A surface built from a helix, a loop and a strand poses a mixed chemical problem. Its nonpolar groups offer packing, while its charges and backbone amides need partners to replace the water that a binder pushes away. The target here, a DUF3343 domain-containing protein from Oscillospiraceae, presents such a surface to a nanobody. All structures below are computed, as is every verdict on whether binding rises or falls; none is measured.

Target sequence: MWKRTEKCVVAFSTTFAAMAMEAACRAAGLPGRIIPLPRSISAGCGLCWAGPAESREAIEELVIKKHLDVDGIYAMIL

Starting nanobody: QVQLQESGGGLVQAGGSLRLSCAASGSTFSINSMGWYRQAPGKEREFVAGIFSNGGIDYADSVKGRFTISRDNDTVYLQMNSLKPEDTAVYYCAAWVVLPDPYYRLRRYWGQGTQVTVSS

Predicted structure:
């Protein structure tokens, strides 16, 4: 059952960037999945990564360290 | 609009030191994280050092023990000691800015880059 809780959401400008994020997260053992871009975000390629809010700092560090090509990182309730 | 301005690059002999600075301006929003990247000719841009939102610091393995990142408000520094020819690259500053739209939003901005050349 999907609970509406705060999530860490990463938006991308390309599908390639979305797949790169997924690969990096799997390699780092970070939980989450690719989902369709939420309606409240109007940008990017229509895909985003969504993971637990608790992972936000780890996701930010991963994006920074791995130079992942992301459009933005959001905290939002989904 | 956030603008990042790097300075402190130059030519130095191996074993020498340089200190890079990067000042962020034009932002009315808080800057969450700042970091340094570098790109040598014919290579991909790579992470060098970062100061994260929780104050944590990390370095690329190739620079650990030689480089020190620090931050004062919206200015980030990179102290580069024991420089090697392999450190030759254009160094880029990056900042992640919190945008207070209807929900928390983090956007990355890049500086123009500053050349560091280490001669043997």
């Amino acid at each position: 059952m999907w609970k509406r809780t705060e999530k860490c959401v990463v938006a991308f400008s390309t599908t390639f960037a979305a797949m790169a994020m997924e690969a990096a997260c799997r390699a780092a053992g970070l939980p989450g999945r690719i989902i369709p871009l939420p309606r409240s975000i109007s940008a990017g390629c229509g895909l985003c990564w969504a993971g637990p809010a608790e992972s936000r700092e780890a996701i930010e560090e991963l994006v920074i360290k791995k130079h992942l090509d992301v459009d933005g990182i959001y905290a939002m309730i989904l | 609009q956030v603008q990042l301005q790097e300075s402190g690059g130059g030519l130095v002999q191996a074993g020498g030191s340089l200190r890079l600075s990067c000042a962020a301006s034009g932002s009315t929003f808080s800057i969450n994280s700042m970091g340094w990247y570098r790109q040598a000719p014919g290579k991909e841009r790579e992470f060098v050092a970062g100061i994260f939102s929780n104050g944590g610091i990390d370095y690329a393995d190739s620079v650990k023990g030689r480089f020190t990142i620090s931050r004062d408000n919206d200015t980030v520094y990179l102290q580069m000691n024991s420089l090697k020819p392999e450190d030759t690259a254009v160094y880029y500053c990056a900042a992640w800015v919190v945008l207070p739209d209807p929900y928390y939003r983090l956007r990355r901005y890049w500086g123009q880059g500053t050349q560091v050349t280490v001669s043997s």

Numbering runs sequentially along each chain, with no antibody scheme. Substitutions are always in the binder, and each candidate is compared with its parent, the best design so far. At the start, the binder's framework and CDR2 meet the target's helix and loop around Ile64, Lys65 and His67, while CDR3 pairs with the target strand at Ile73 and Ala75.

With glutamate in place of Tyr103 and tyrosine in place of Arg105, predicted binding is weaker than for the parent. These CDR3 residues originally rest against the target's Ser40 and Tyr74, respectively. The candidate has no reliable pose, so the loss cannot be traced to either.

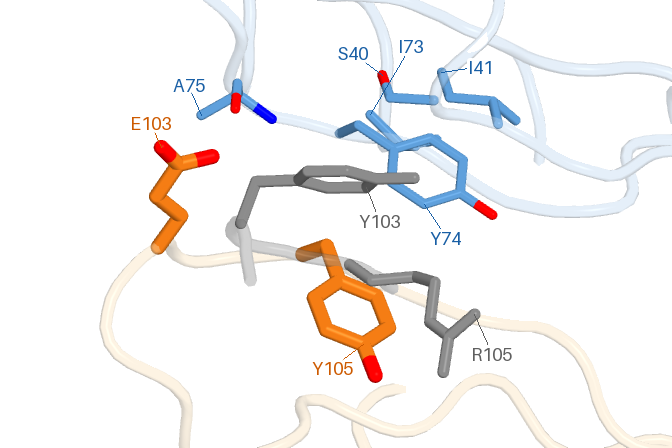
Positions 103 (Tyr to Glu) and 105 (Arg to Tyr) near target Ser40, Tyr74 and Ala75, with old side chains gray, new ones orange and target residues blue. Dashes in these pictures mark polar contacts in a single prediction; the discussion ignores those that don't recur across predictions.

Serine in place of Gly56, arginine in place of Val98 and asparagine in place of Arg105 are together predicted to be favorable for binding. Position 56 makes no lasting contact either way. Unlike the unengaged valine, Arg98 forms a salt bridge with target Glu60, although it also approaches the like charge of target Arg56. Asn105 keeps the packing on target Tyr74 and adds a hydrogen bond to the backbone of Ala75. The new polar pairings may explain the gain, but the pose also shifts, altering framework contacts. This candidate becomes the parent.

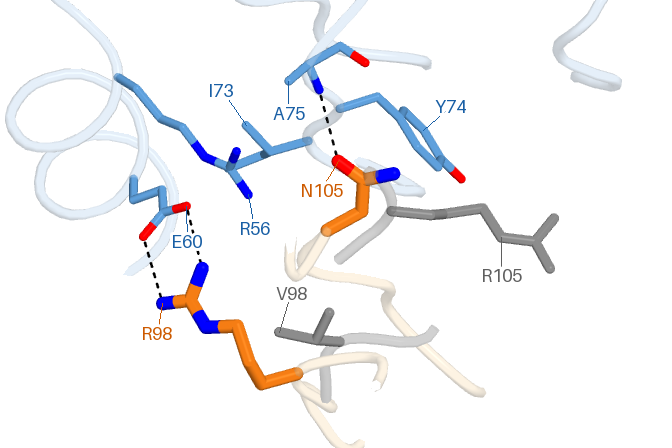
Positions 98 (Val to Arg) and 105 (Arg to Asn) with target Arg56, Glu60, Tyr74 and Ala75.

When asparagine goes in place of Arg98 and glutamate in place of Leu106, predicted affinity falls sharply. In the parent, Leu106 packs on the target's Glu60 and Ile73 and pairs with the Ile73 backbone. No dependable pose emerges, but removing a positive charge and adding a negative one beside Glu60 is plausibly repulsive.

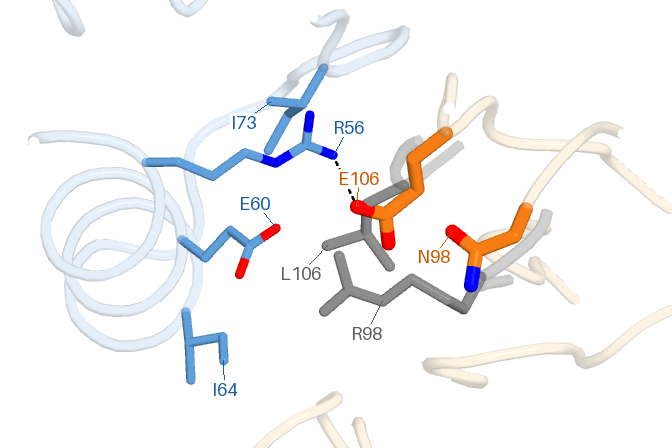
Positions 98 (Arg to Asn) and 106 (Leu to Glu) with target Arg56, Glu60 and Ile73.

Applied to the parent, threonine in place of Asp58, isoleucine in place of Trp96 and tryptophan in place of Tyr104 strongly disfavor modelled binding. The original residues hydrogen-bond to target His67, cover the target's Val63, Ile64 and Val70, and make a backbone hydrogen bond to target Arg56, respectively. The new pose is uncertain; isoleucine may be too small for the nonpolar patch.

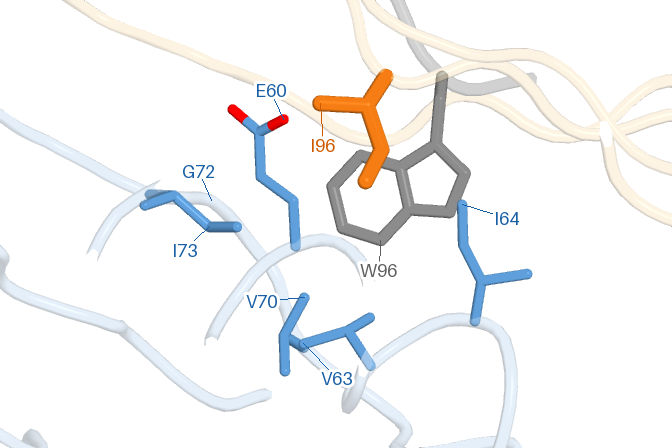
Position 96 (Trp to Ile) with target Val63, Ile64 and Val70.

For the candidate with leucine in place of Asn32 and glycine in place of Ser56, computed affinity is greatly increased. Neither position steadily touches the target, before or after. Framework Trp110 gains contacts with the target's Asp69 and Asp71, but the contacts do not explain so large an effect. Both substitutions are carried forward.

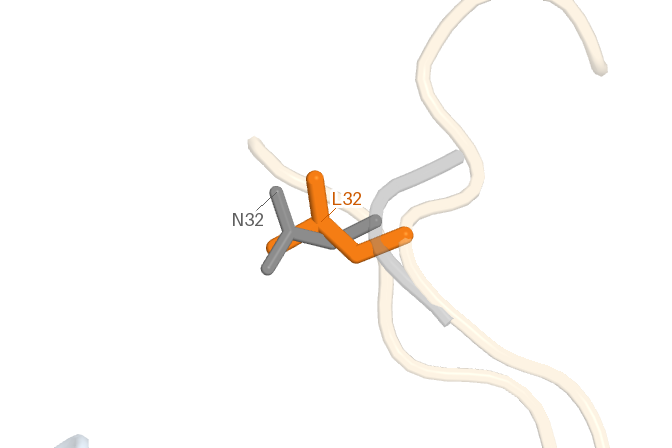
Position 32 (Asn to Leu), with no target residue close enough to draw.

With isoleucine in place of Thr28, asparagine in place of Ser33 and methionine in place of Arg107, predicted binding is stronger. Position 28 stays out of contact, while Asn33 newly reaches target Ile64, as does its neighbor Leu32. Arg107 only grazes the target strand, whereas Met107 lies against its Gly72 and Tyr74. A flexible nonpolar chain probably suits the surface left open by glycine beside an aromatic ring. Despite some lost framework contacts, this is the new parent.

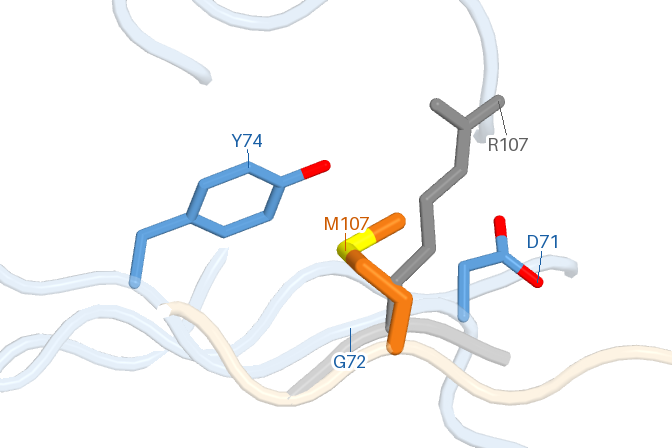
Position 107 (Arg to Met) with target Asp71, Gly72 and Tyr74.

Methionine in place of both Trp96 and Leu106 is predicted to be highly unfavorable. Met106 preserves leucine's contacts, but Met96 merely brushes target Val70 and leaves Val63 and Ile64. Binder Asn33 and Met107 also lose packing. This suggests that a slender chain cannot stand in for the broad indole ring.

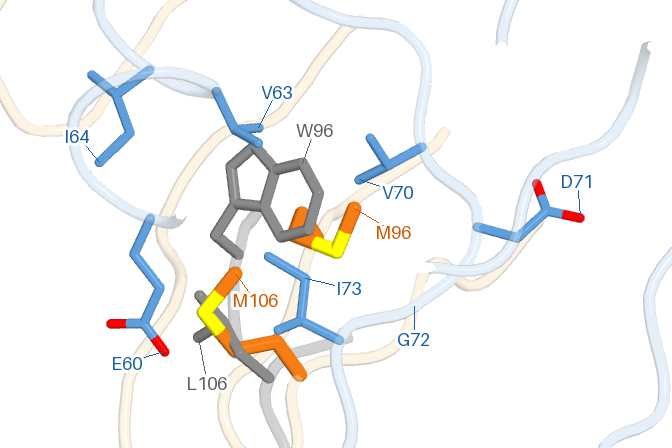
Positions 96 (Trp to Met) and 106 (Leu to Met) with target Glu60, Val63, Ile64, Val70 and Ile73.

Put asparagine in place of Leu32, valine in place of Phe52 and phenylalanine in place of Tyr104, and expected affinity falls. Asn32 scarcely reaches target Ile64, and Val52 gives up the ring's packing on Ile64 and Lys65. Phe104 retains the backbone hydrogen bond to target Arg56, so thinner coverage of the helix is the likelier cause.

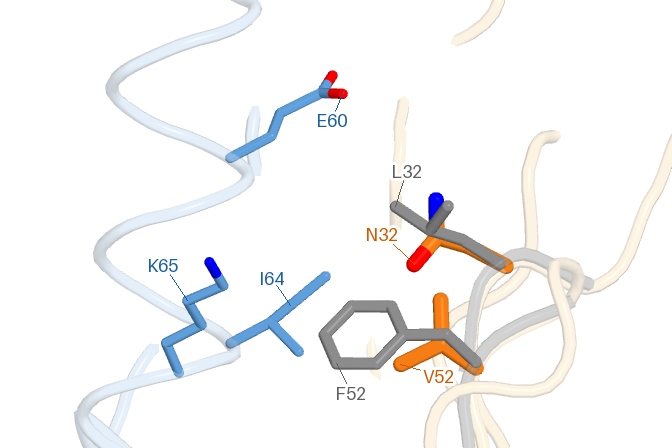
Positions 32 (Leu to Asn) and 52 (Phe to Val) with target Glu60, Ile64 and Lys65.

Applied together, arginine in place of Met107 and glycine in place of Arg108 heavily disfavor predicted binding. The parent's Arg108 packs and forms a salt bridge with target Asp69, and hydrogen-bonds to the backbones of Val70 and Asp71. Glycine cannot supply the charge, and methionine's packing is put at risk too, though no trustworthy pose shows the consequences.

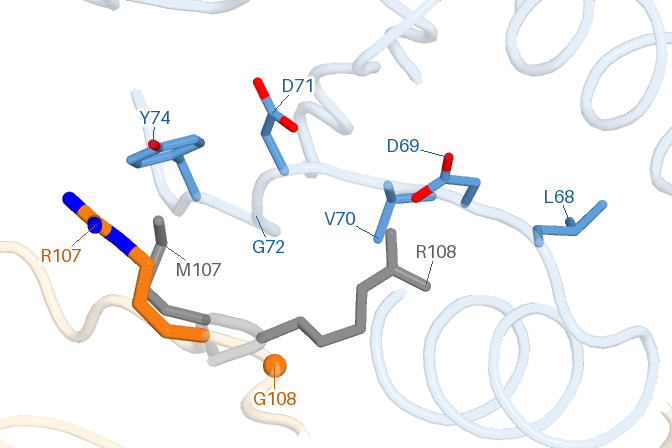
Positions 107 (Met to Arg) and 108 (Arg to Gly) with target Asp69, Val70, Asp71, Gly72 and Tyr74.

With leucine in place of Trp96 and isoleucine in place of Arg108, the candidate's computed affinity is much decreased. Its pose is unresolved. Leucine offers less surface to the nonpolar patch, and isoleucine offers no charge to target Asp69; either could be costly.

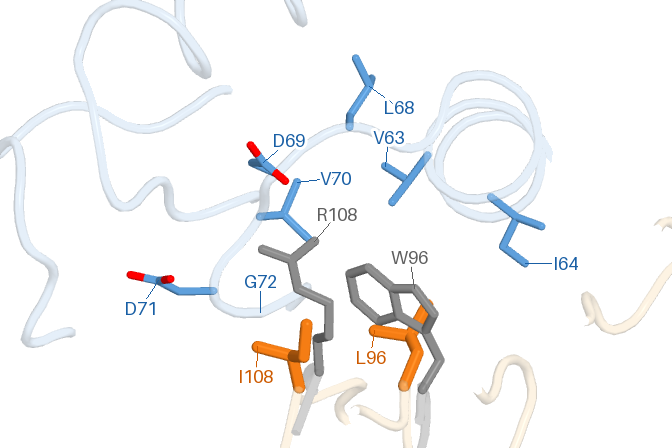
Positions 96 (Trp to Leu) and 108 (Arg to Ile) with target Val63, Ile64, Asp69 and Val70.

With phenylalanine in place of Tyr103 and tyrosine in place of Leu106, predicted binding is far weaker. The parent's Tyr103 packs on target Ala75 and bonds through its backbone to Arg56. The candidate cannot be placed with confidence, but a ring at 106 may crowd the space between the target's helix and strand.

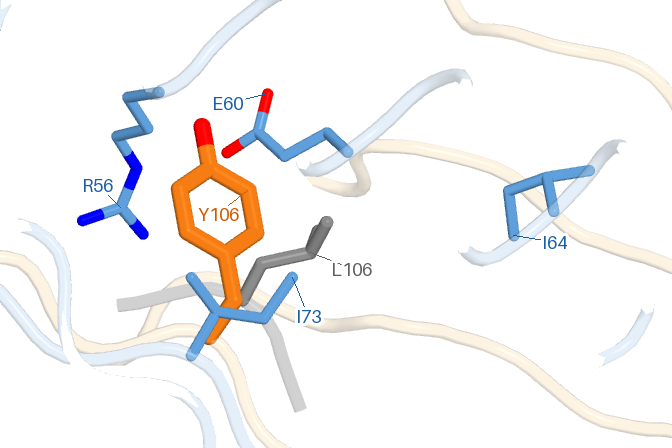
Position 106 (Leu to Tyr) with target Arg56, Glu60, Ile64 and Ile73.

Tyrosine in place of Asn33, glycine in place of Arg98 and asparagine in place of Tyr104 are computed to be unfavorable as a set. Tyr33 still meets target Ile64, and Asn104 keeps the backbone bond to target Arg56. Gly98, however, forfeits the salt bridge to target Glu60, and binder Tyr103 loses its contacts. These losses apparently outweigh extra packing by Trp96.

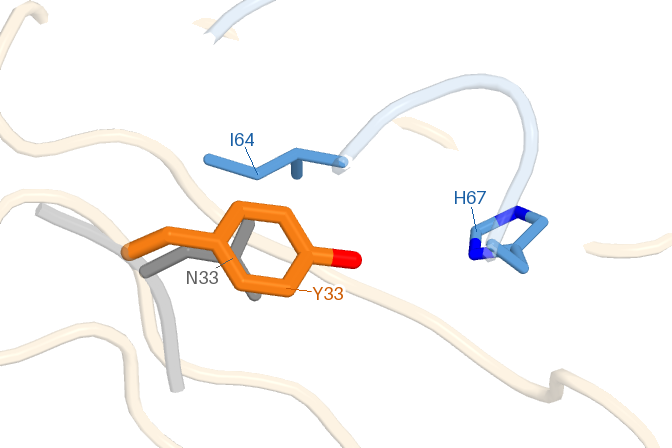
Position 33 (Asn to Tyr) with target Ile64 and His67.

When glycine goes in place of Tyr104 and tyrosine in place of Arg108, modelled affinity drops steeply, and no convincing pose remains. Tyrosine cannot reproduce the salt bridge to target Asp69, while glycine may loosen the backbone that bonds to target Arg56.

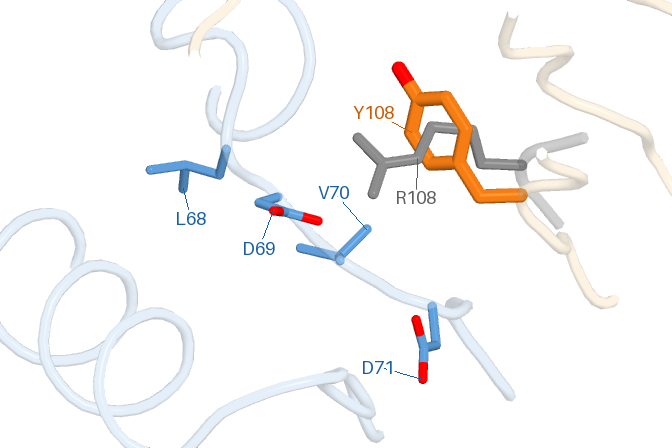
Position 108 (Arg to Tyr) with target Leu68, Asp69, Val70 and Asp71.

Applied to the parent, threonine in place of Asp58, phenylalanine in place of Asn105 and valine in place of Leu106 strongly disfavor predicted binding. Position 58 loses only a faint touch on target His67. Phe105 spreads over the target's Arg56 and Ile73 to Ala75, and strand pairing rearranges. Meanwhile Val106 keeps target Ile73 but no longer reaches Glu60, and Trp96 leaves target Val63 and Ile64. Added strand contact seems a poor trade for the helix.

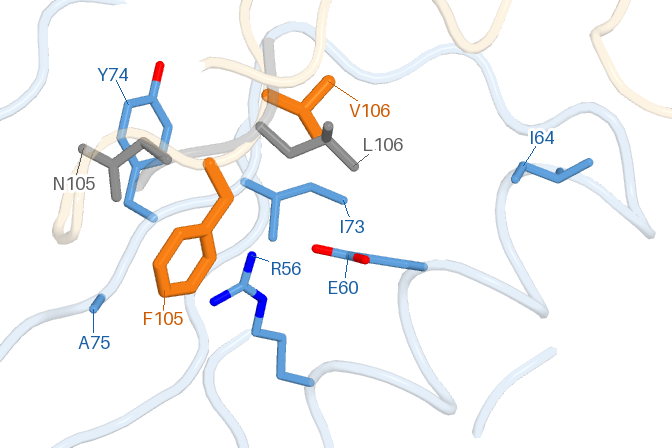
Positions 105 (Asn to Phe) and 106 (Leu to Val) with target Arg56, Glu60, Ile73, Tyr74 and Ala75.

For methionine in place of Tyr103 and tyrosine in place of Leu106, computed affinity is greatly decreased, with no credible pose. Tyr106 has now fared badly alongside two different residues at 103. That fits crowding near target Ile73, although both candidates also remove Tyr103.

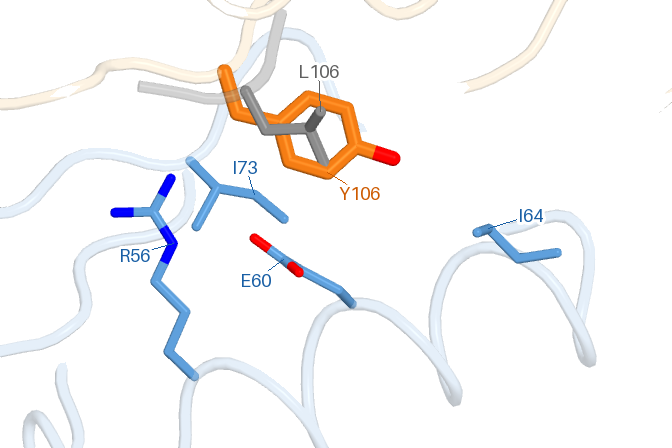
Position 106 (Leu to Tyr) beside target Arg56, Glu60, Ile64 and Ile73.

With leucine in place of Asp58 and asparagine in place of both Leu106 and Met107, expected binding is much weaker. The pose is indeterminate. Asp58 contributes little contact in the parent, so suspicion falls on the polar amides replacing nonpolar chains against the target's Gly72, Ile73 and Tyr74.

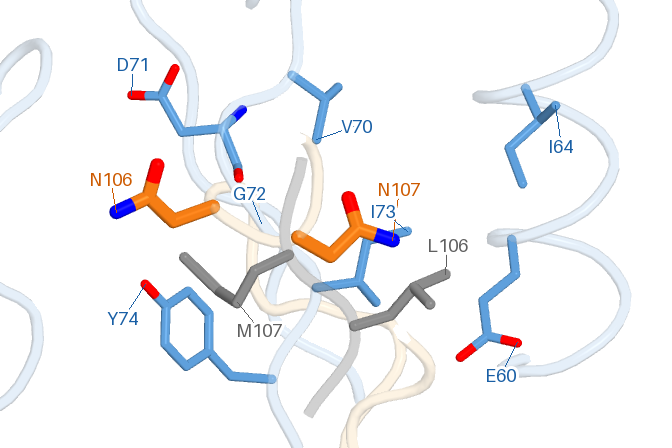
Positions 106 (Leu to Asn) and 107 (Met to Asn), laid onto the parent's pose, with target Glu60, Gly72, Ile73 and Tyr74.

Glutamate in place of Phe52, with tryptophan in place of both Arg98 and Asn105, is predicted to be very unfavorable. No firm pose is available. The candidate removes the ring on target Ile64, the charge paired with Glu60 and the amide side chain beside Ala75, and these possible costs cannot be separated.

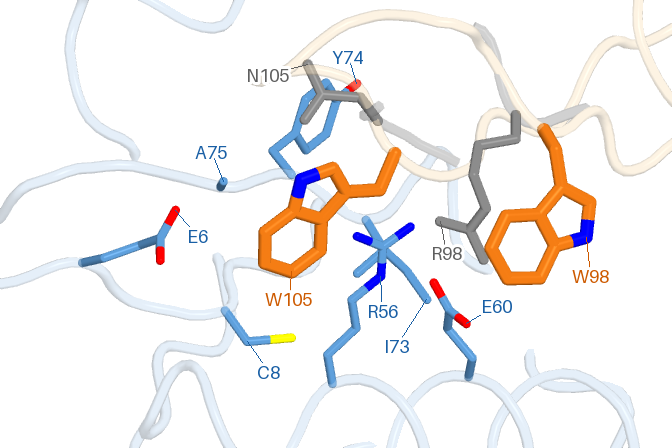
Positions 98 (Arg to Trp) and 105 (Asn to Trp) with target Arg56, Glu60, Tyr74 and Ala75.

Put leucine in place of Trp96, threonine in place of Leu106 and tyrosine in place of Arg108, and predicted affinity falls a long way. Leu96 keeps only target Ile64. Thr106 trades packing for hydrogen bonds to the target's Arg56 and Glu60, and Tyr108 loses target Asp69 and Val70. Backbone pairing with target Asp71 and Ile73 survives, which suggests that it is insufficient without suitable side chains.

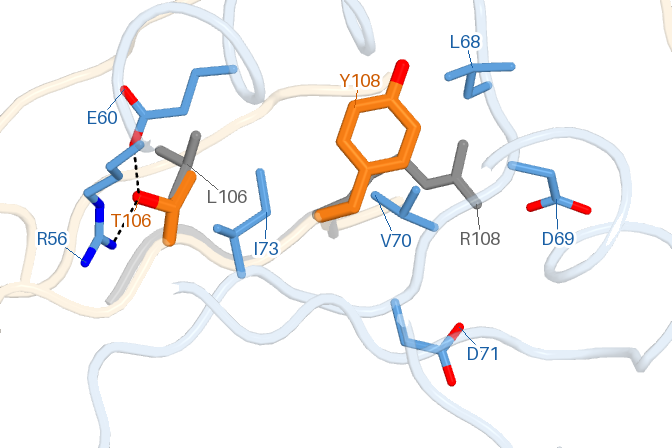
Positions 106 (Leu to Thr) and 108 (Arg to Tyr) with target Arg56, Glu60, Asp69, Asp71 and Ile73.

Applied together, proline in place of Leu32, glutamate in place of Met107 and tyrosine in place of Arg108 severely disfavor modelled binding. No pose can be relied on. Proline may distort CDR1 near target Ile64, while the other substitutions make CDR3 more negative beside the target's Asp69 and Asp71.

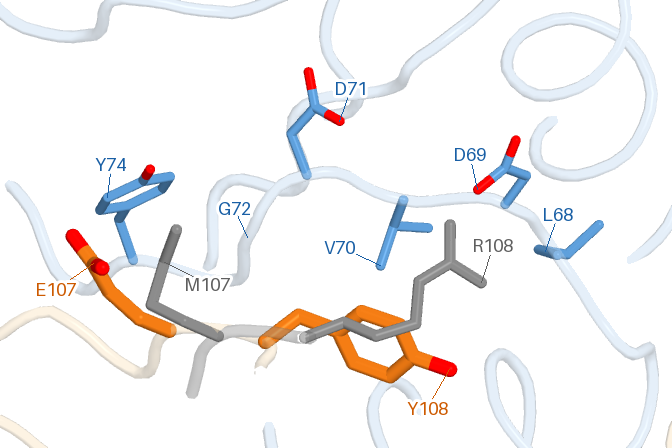
Positions 107 (Met to Glu) and 108 (Arg to Tyr) with target Asp69, Asp71, Gly72 and Tyr74.

The best design overall therefore differs from the start by Ile28, Leu32, Asn33, Arg98, Asn105 and Met107. It is predicted to bind far better, with a confidently modelled interface.

Final nanobody: QVQLQESGGGLVQAGGSLRLSCAASGSIFSILNMGWYRQAPGKEREFVAGIFSNGGIDYADSVKGRFTISRDNDTVYLQMNSLKPEDTAVYYCAAWVRLPDPYYNLMRYWGQGTQVTVSS

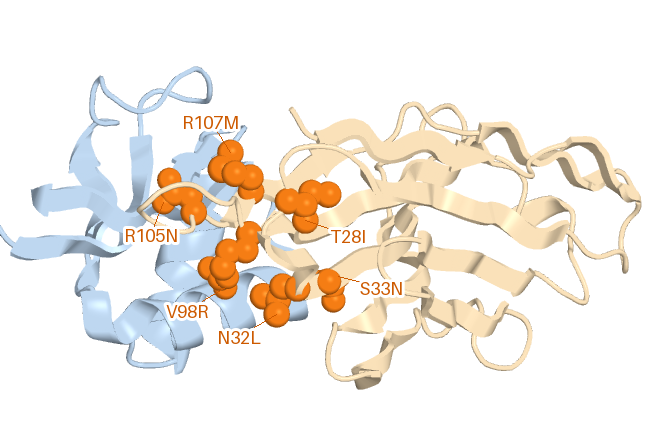
The final complex, target pale blue and binder pale orange, with side chains that differ from the start as orange spheres.

Because substitutions came in groups, the preference at any one position is an inference. The predictions favor broad coverage of the target's helix: tryptophan at binder position 96 over Val63, Ile64 and nearby Val70, with Leu32, Asn33 and Phe52 gathered around Ile64. Along the target strand, they favor backbone pairing supported by fitting side chains, with leucine at 106 on Ile73, methionine at 107 on Gly72 and Tyr74, and a small amide at 105 beside Ala75. Binder Tyr103 and Tyr104 hold target Arg56 through their backbones, and arginines at 98 and 108 answer the target's Glu60 and Asp69. The changes to avoid, by the same predictions, are shrinking Trp96 or Phe52, making position 106 aromatic or polar, removing either arginine, and placing acidic side chains against the target's acidic helix and loop.